# Mutational analysis of a minibinder against a Paenibacillus ImmA/IrrE family metallo-endopeptidase

The surface covered by the binder on this Paenibacillus ImmA/IrrE family metallo-endopeptidase comprised two adjoining regions. One presented a leucine, a glycine and two alanines, while the other combined a tyrosine, a strand edge and polar helical side chains. The 94-residue binder met the first with its helices and the second mainly with a loop.

Target sequence: MQIKVAGTHYEVVREKLLGAAENIYGDANFTIHRIRIDESITPERAQQTLIHELLHAIFYEAGYDEQDEDVIRRVSTVLYQVLADNDVLSLMEEVAEKAVIH

Starting binder sequence: SLEEEAEELFEKLPDVNYKLAGGKYPSGEEVSLEEQRENAKKKSKDELKEMIEVLEFVRDYVIEHYAEEDKEEVEKVVKNINKLIDLLEEVLNQ

Backbone model:
């Protein structure tokens, strides 16, 4: 799987023993552009982990070499909820369509 | 049944990892062994025993089911889990 972040392609991989070997749900590596997600976590947790690690990559590609993990945790938690509760892309299309000529 | 056992394993281990993260999200660079020790000190003796039981189950399951195909990864898992068991037992016996 891949995701493009500000012109950089990150590989997203599910890793079967990540949690057992390293005690994490996931990570982001900015050198090799890889996001790992533990395969053993629930689908909902995998989605939340993806958003958490993606937010790290967003901050990095925006020029923040150091990211405050408390900020990442809090913002990514709310961002994940926004994405889970809404169809943001459809809303974006709806907002753009309000430019109607009468 | 194997799918059922895998699901049980996956759900129990992530809970241990979450508890050792102590309010941080379990991300690769955020929770050091020292932080895991401090977070373990905040747990009850019953919680520590339960966490040890989960870790023992995961270790034995990984050895049984992955030893032939992923020997290097199994060794990494066993080393990591035994380190955590030692940490939790030290806290339990303080």
């Amino acid at each position: 799987m891949q995701i493009k972040v500000a012109g950089t392609h990150y590989e997203v991989v599910r890793e079967k023993l990540l949690g057992a070997a390293e005690n994490i749900y996931g990570d982001a590596n900015f050198t090799i552009h890889r996001i790992r997600i533990d395969e053993s976590i629930t689908p909902e947790r995998a989605q939340q982990t993806l958003i958490h690690e993606l937010l790290h990559a967003i901050f990095y590609e925006a020029g923040y070499d150091e990211q405050d993990e408390d900020v990442i945790r809090r913002v990514s938690t709310v961002l994940y909820q926004v994405l889970a509760d809404n169809d943001v892309l459809s809303l974006m299309e709806e907002v753009a369509e309000k430019a109607v000529i009468h | 049944s194997l799918e059922e056992e895998a699901e049980e394993l996956f759900e129990k281990l992530p809970d241990v990892n979450y508890k050792l993260a102590g309010g941080k999200y379990p991300s690769g660079e955020e929770v050091s062994l020292e932080e895991q020790r401090e977070n373990a000190k905040k747990k009850s003796k019953d919680e520590l025993k339960e966490m040890i039981e989960v870790l023992e189950f995961v270790r034995d399951y990984v050895i049984e089911h992955y030893a032939e195909e992923d020997k290097e990864e199994v060794e990494k898992v066993v080393k990591n889990i035994n380190k955590l068991i030692d940490l939790l037992e030290e806290v339990l016996n303080q």

All structures were modeled, and every binding outcome was a prediction drawn from them rather than a measurement. Each variant was made from, and compared with, the best design so far, termed the working design. Mutations always refer to the binder.

## N17L

Consider N17L, which tended to leave predicted binding alone. In helix 1, N17 had hydrogen-bonded to target N23 and the backbone of target G19. Leucine packed against both instead, apparently an even exchange, and was not retained.

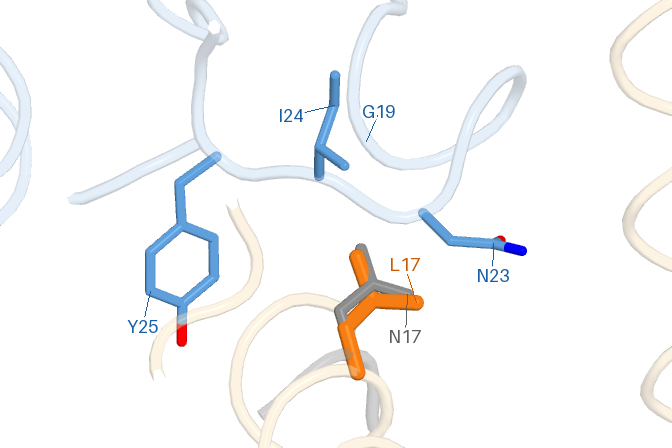
N17L, with the old side chain in gray, the new one in orange and target G19, N23, I24 and Y25 in blue. Dashes in these pictures mark polar contacts in a single prediction; the text goes by what most predictions agree on, which may be fewer bonds.

## E29P

The complex bearing E29P was likely no tighter or looser than that of the working design. Neither residue at this loop position made lasting contact with the target, and the mutation was set aside.

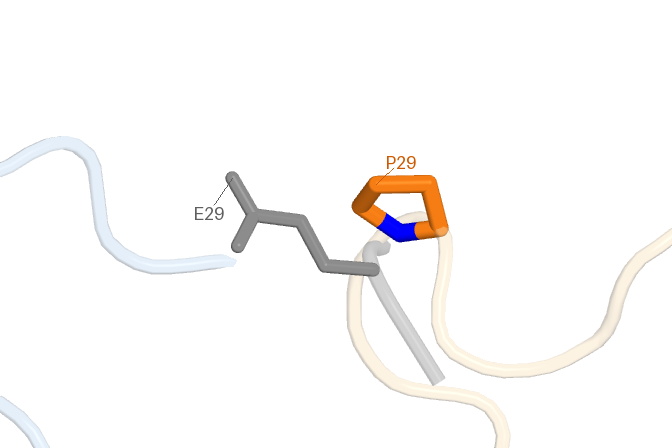
E29P, with no target residue near enough to be drawn.

## L13H/E30R

The L13H/E30R variant lost much of its predicted affinity. L13 had rested on target G19 and A20, and E30 beside the like-charged target E69. The variant could not be placed reliably, so its contacts could not show which mutation was responsible.

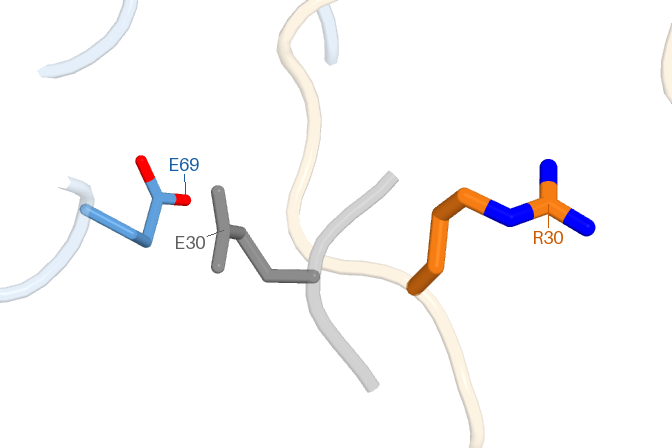
E30R beside target E69.

## L13H/L84N

The L13H/L84N variant looked like a far worse binder in the model, and again had no dependable placement. L84 had only grazed target N23. Suspicion fell on the shared L13H, since a polar ring may fit poorly against glycine and alanine.

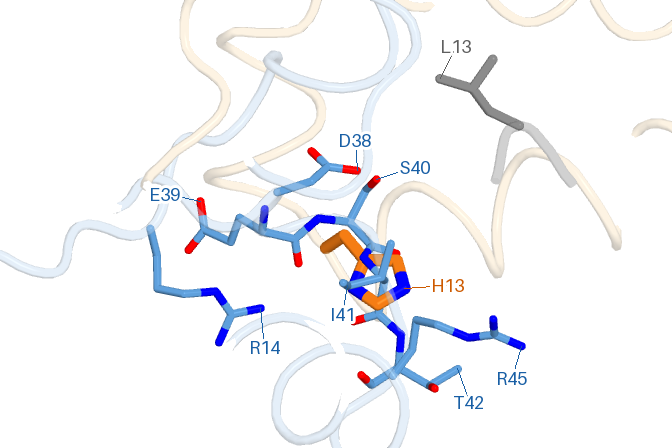
L13H, laid onto the earlier design's pose, near target residues including S40, I41, T42 and R45.

## P14A

Consider P14A, which greatly improved predicted binding and entered the working design. Alanine kept the backbone hydrogen bond and packing with target Y25, while exchanging contact with target I41 for R45. Elsewhere, binder F10 reached target L17, binder E11 met target T42, and binder D70 formed a salt bridge with target K16. Proline lacks the amide hydrogen used in helical bonding, so its removal may have let helix 1 settle more favorably.

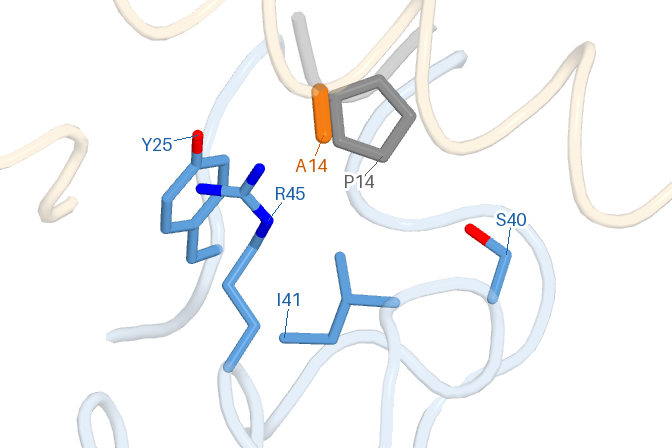
P14A among target Y25, S40, I41 and R45.

## S27Y

The complex bearing S27Y was likely looser than that of the working design. The loop serine had hydrogen-bonded to target E53, whereas tyrosine lay against target T49, H52 and R73. Binder A14 also lost its backbone bond to target Y25, suggesting that the bulky ring disturbed the seating of helix 1.

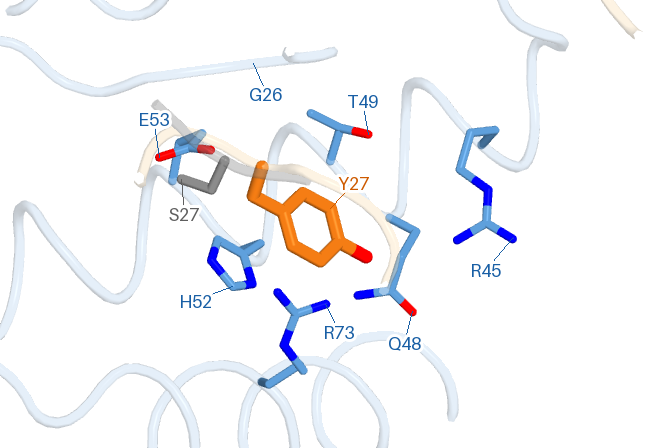
S27Y near target T49, H52, E53 and R73.

## A14D/Y25H

The A14D/Y25H variant lost predicted affinity. Aspartate formed a salt bridge with target R45 but approached the like-charged target D38. Histidine gave up the tyrosine's hydrogen bonds to target T49 and its packing with target Q48. Either mutation could have accounted for the decline.

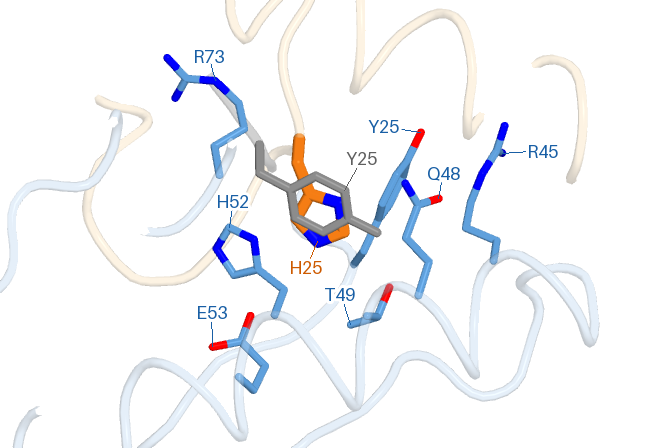
Y25H near target Y25, Q48, T49 and H52.

## N17T/P26F

The modeled N17T/P26F variant looked like a much poorer binder. Threonine hydrogen-bonded to target Y25 in place of target G19 and N23. P26 had packed against target Y25 and paired with its backbone, whereas phenylalanine only brushed the surface. Proline may have held the loop in shape, although its effect was not isolated.

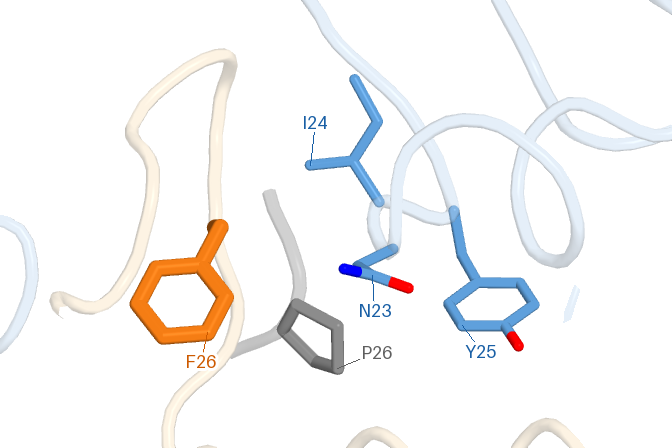
P26F beside target N23, I24 and Y25.

## P26N/S27Y

Consider P26N/S27Y, which sharply worsened predicted binding. N26 kept the backbone bond to target Y25 but lost the proline's packing, while Y27 gave up the bond to target E53. Both made new hydrogen bonds to the target backbone, which apparently did not compensate.

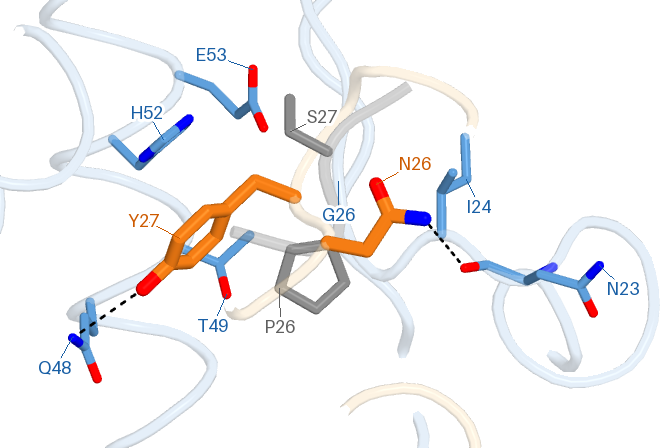
P26N/S27Y near target N23, G26, Q48, T49, H52 and E53.

## E73M

The complex bearing E73M was predicted to be far looser than that of the working design. Methionine, in helix 4, preserved packing with target L17 and removed a negative charge near target E15. Binder N17 lost its bond to target N23, and the salt bridge to target K16 passed from binder D70 to binder E69. These modest changes did not explain so large a decline.

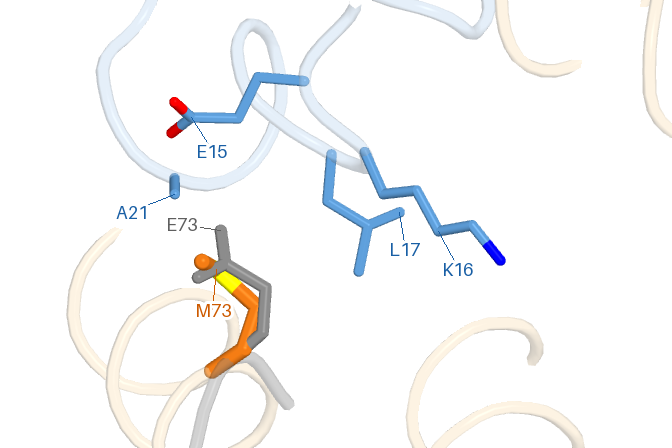
E73M near target E15, K16, L17 and A21.

## L84N

The L84N variant kept its predicted affinity and was not adopted. Asparagine turned a marginal contact with target N23 into a hydrogen bond, while binder D70 lost its salt bridge to target K16. This tolerance further implicated L13H in the earlier L13H/L84N result.

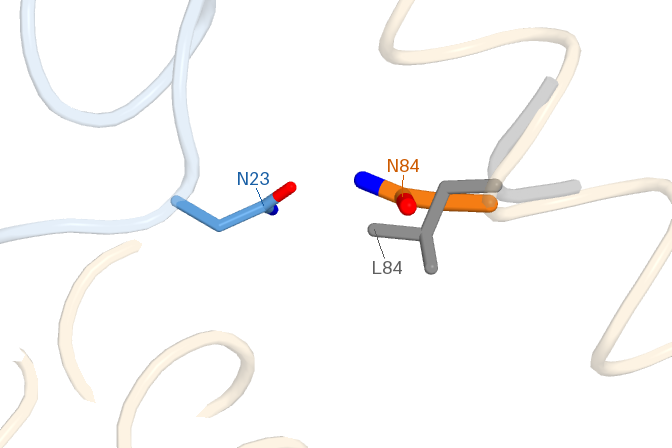
L84N beside target N23.

## S27N/E73Y

The S27N/E73Y variant looked, by prediction, like a far weaker binder. N27 touched target H52 but lacked the bond to target E53. Y73 packed against and hydrogen-bonded to target E15 and L17, yet helix 1 lost contacts with target T42 and R45. The two contributions could not be separated.

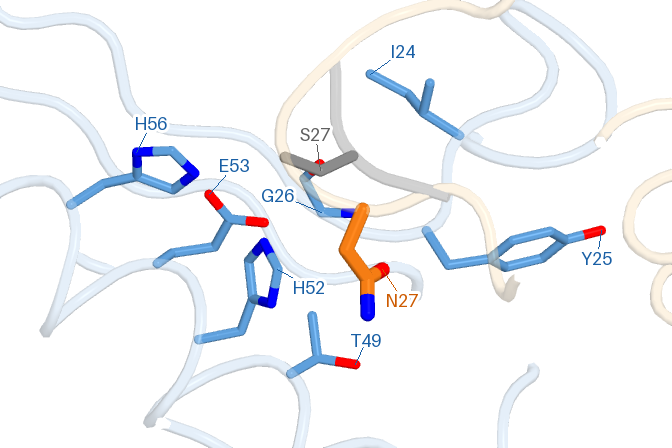
S27N near target G26, H52, E53 and H56.

## N17L/E73L

Consider N17L/E73L, which improved predicted binding and joined P14A in the working design. Binder L17 packed against target G19 and N23, while L73 covered target L17 without placing a charge near target E15. Binder I81 and L84 gained packing with target A20 and N23, respectively, and binder E69 took over the salt bridge to target K16.

A more continuous nonpolar face was a plausible cause. However, N17L alone had been neutral in the starting design, E73L was never tested alone, and E73M had shown that removing the charge was insufficient. The gain was therefore assigned to the pair.

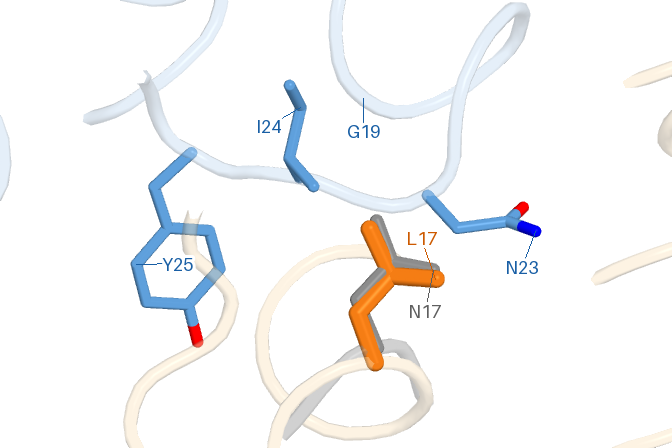
N17L near target G19, N23, I24 and Y25.

## Y18I/S27Y

The complex bearing Y18I/S27Y was likely looser than that of the new working design. Binder position 18 scarcely reached the target with either side chain. Y27 again sacrificed the bond to target E53, and binder E11 lost its hold on target T42.

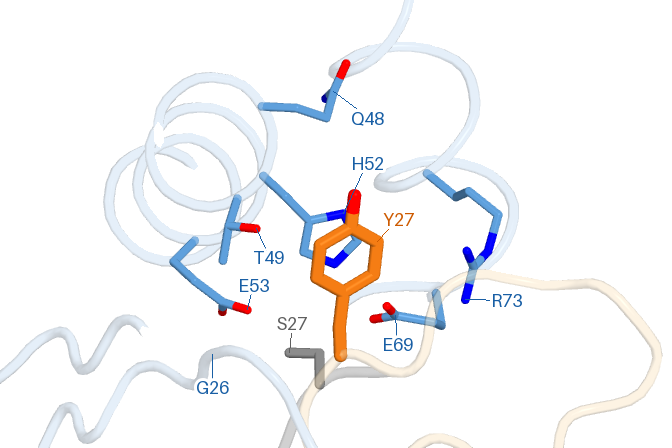
S27Y among target T49, H52, E53 and R73.

## S27Y with P14A/N17L/E73L

The S27Y variant of this working design suffered a large loss of predicted affinity. Tyrosine again traded the target E53 bond for packing with target T49, H52 and R73. Binder G23 lost its backbone bond to target R73, and binder Y25 lost packing and a hydrogen bond with target T49. The added ring seemed to compete with the loop's existing anchors.

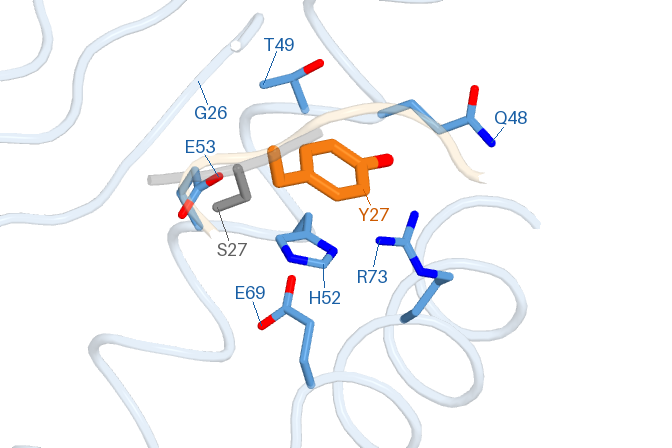
S27Y near target Q48, T49, H52, E53 and R73.

## E30R/L84N

The E30R/L84N variant looked neither better nor worse in the model and was not kept. E30 had hydrogen-bonded to target H56 while lying near target E69. Arginine instead formed a salt bridge with target E22 but approached target R36, exchanging one like-charge neighbor for another. N84 replaced packing against target N23 with a hydrogen bond.

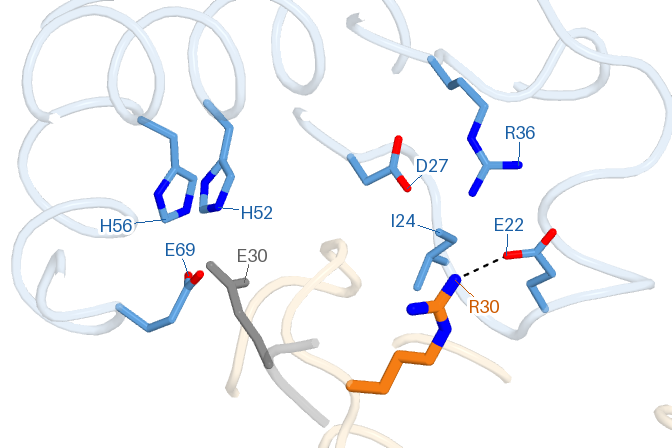
E30R near target E22, R36, H56 and E69.

## S27Y/E30R

Consider S27Y/E30R, which greatly weakened predicted binding. Y27 packed broadly and bonded to target R45 instead of target E53, while R30 again paired with target E22. Binder E11 and G23 lost hydrogen bonds, and binder I81 left target A20, consistent with the disruption seen in other S27Y variants.

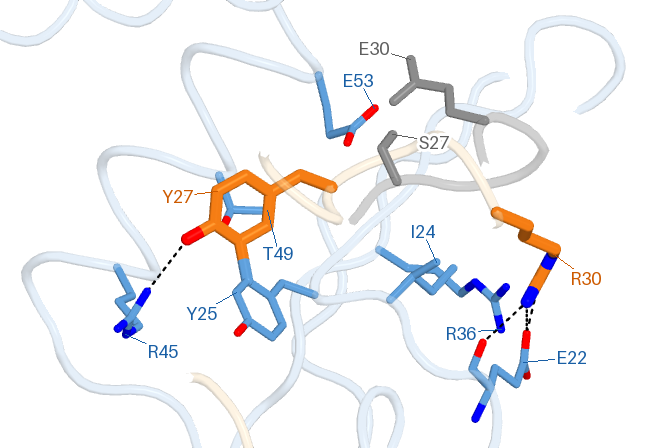
S27Y/E30R near target E22, Y25, R36, R45, T49 and E53.

## E68G

The complex bearing E68G was expected to be far looser than that of the working design. E68 had made no persistent target contact, and the variant could not be positioned with confidence. Contacts offered no explanation, but flexible glycine may have destabilized helix 3, which carried V62 and Y66 onto target L17.

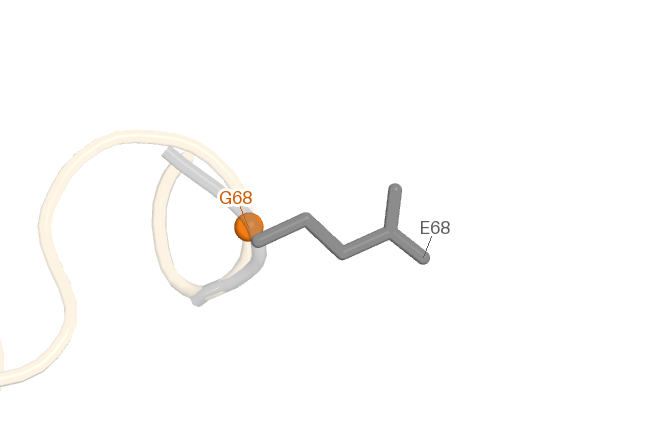
E68G, laid onto the earlier design's pose, with no target residue near enough to be drawn.

## E30R

The E30R variant kept its predicted affinity, leaving the working design unchanged. Arginine abandoned target H56 and E69 for a salt bridge with target E22 and packing with target I24, perhaps offset by repulsion from target R36. Although obtained in a later background, this result also pointed to L13H as the liability in L13H/E30R.

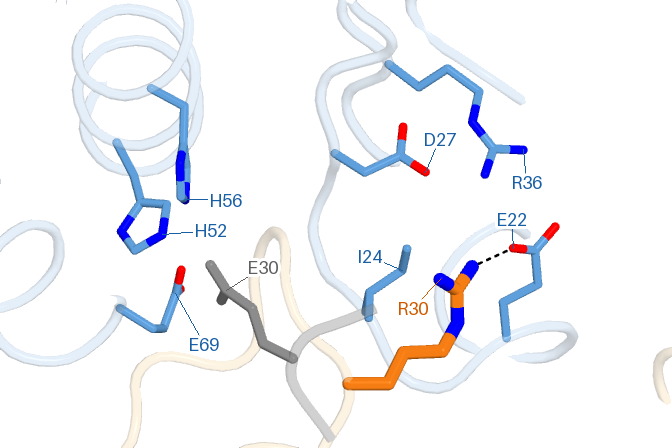
E30R among target E22, I24, R36, H56 and E69.

## P14A/N17L/E73L and the preferences of the target

The best design overall carried P14A/N17L/E73L. It was predicted to bind far better than the starting design, and its interface was modeled with confidence.

Final binder sequence: SLEEEAEELFEKLADVLYKLAGGKYPSGEEVSLEEQRENAKKKSKDELKEMIEVLEFVRDYVIEHYAEEDKELVEKVVKNINKLIDLLEEVLNQ

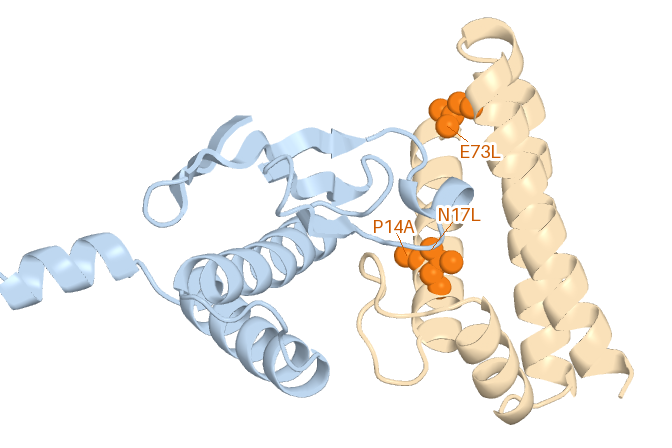
The final complex, with the target in pale blue, the binder in pale orange and the P14A/N17L/E73L side chains as orange spheres.

Over target L17 to N23, the predictions favored a largely nonpolar binder face built from F10, L13, L17, V62, Y66, L73, V77 and I81, with the leucines at 17 and 73 supported as a pair. Binder E69, K76 and N80 added polar contacts to this patch. Alanine was preferred to proline at binder position 14, against target Y25, where the neighboring binder E11 and D15 paired with target R45.

In the binder loop, the predictions favored tyrosine at 25 against target Q48, T49 and H52, proline at 26 against target Y25, and a small serine at 27 to bond with target E53. Binder G23 and G28 supplied backbone hydrogen bonds, while positions 29, 30 and 84 tolerated the substitutions tested. The models argued against tyrosine at binder position 27, methionine at 73, glycine at 68 and, less directly, histidine at 13. Additional contacts were generally not favored when they came at the expense of the loop's existing hydrogen bonds.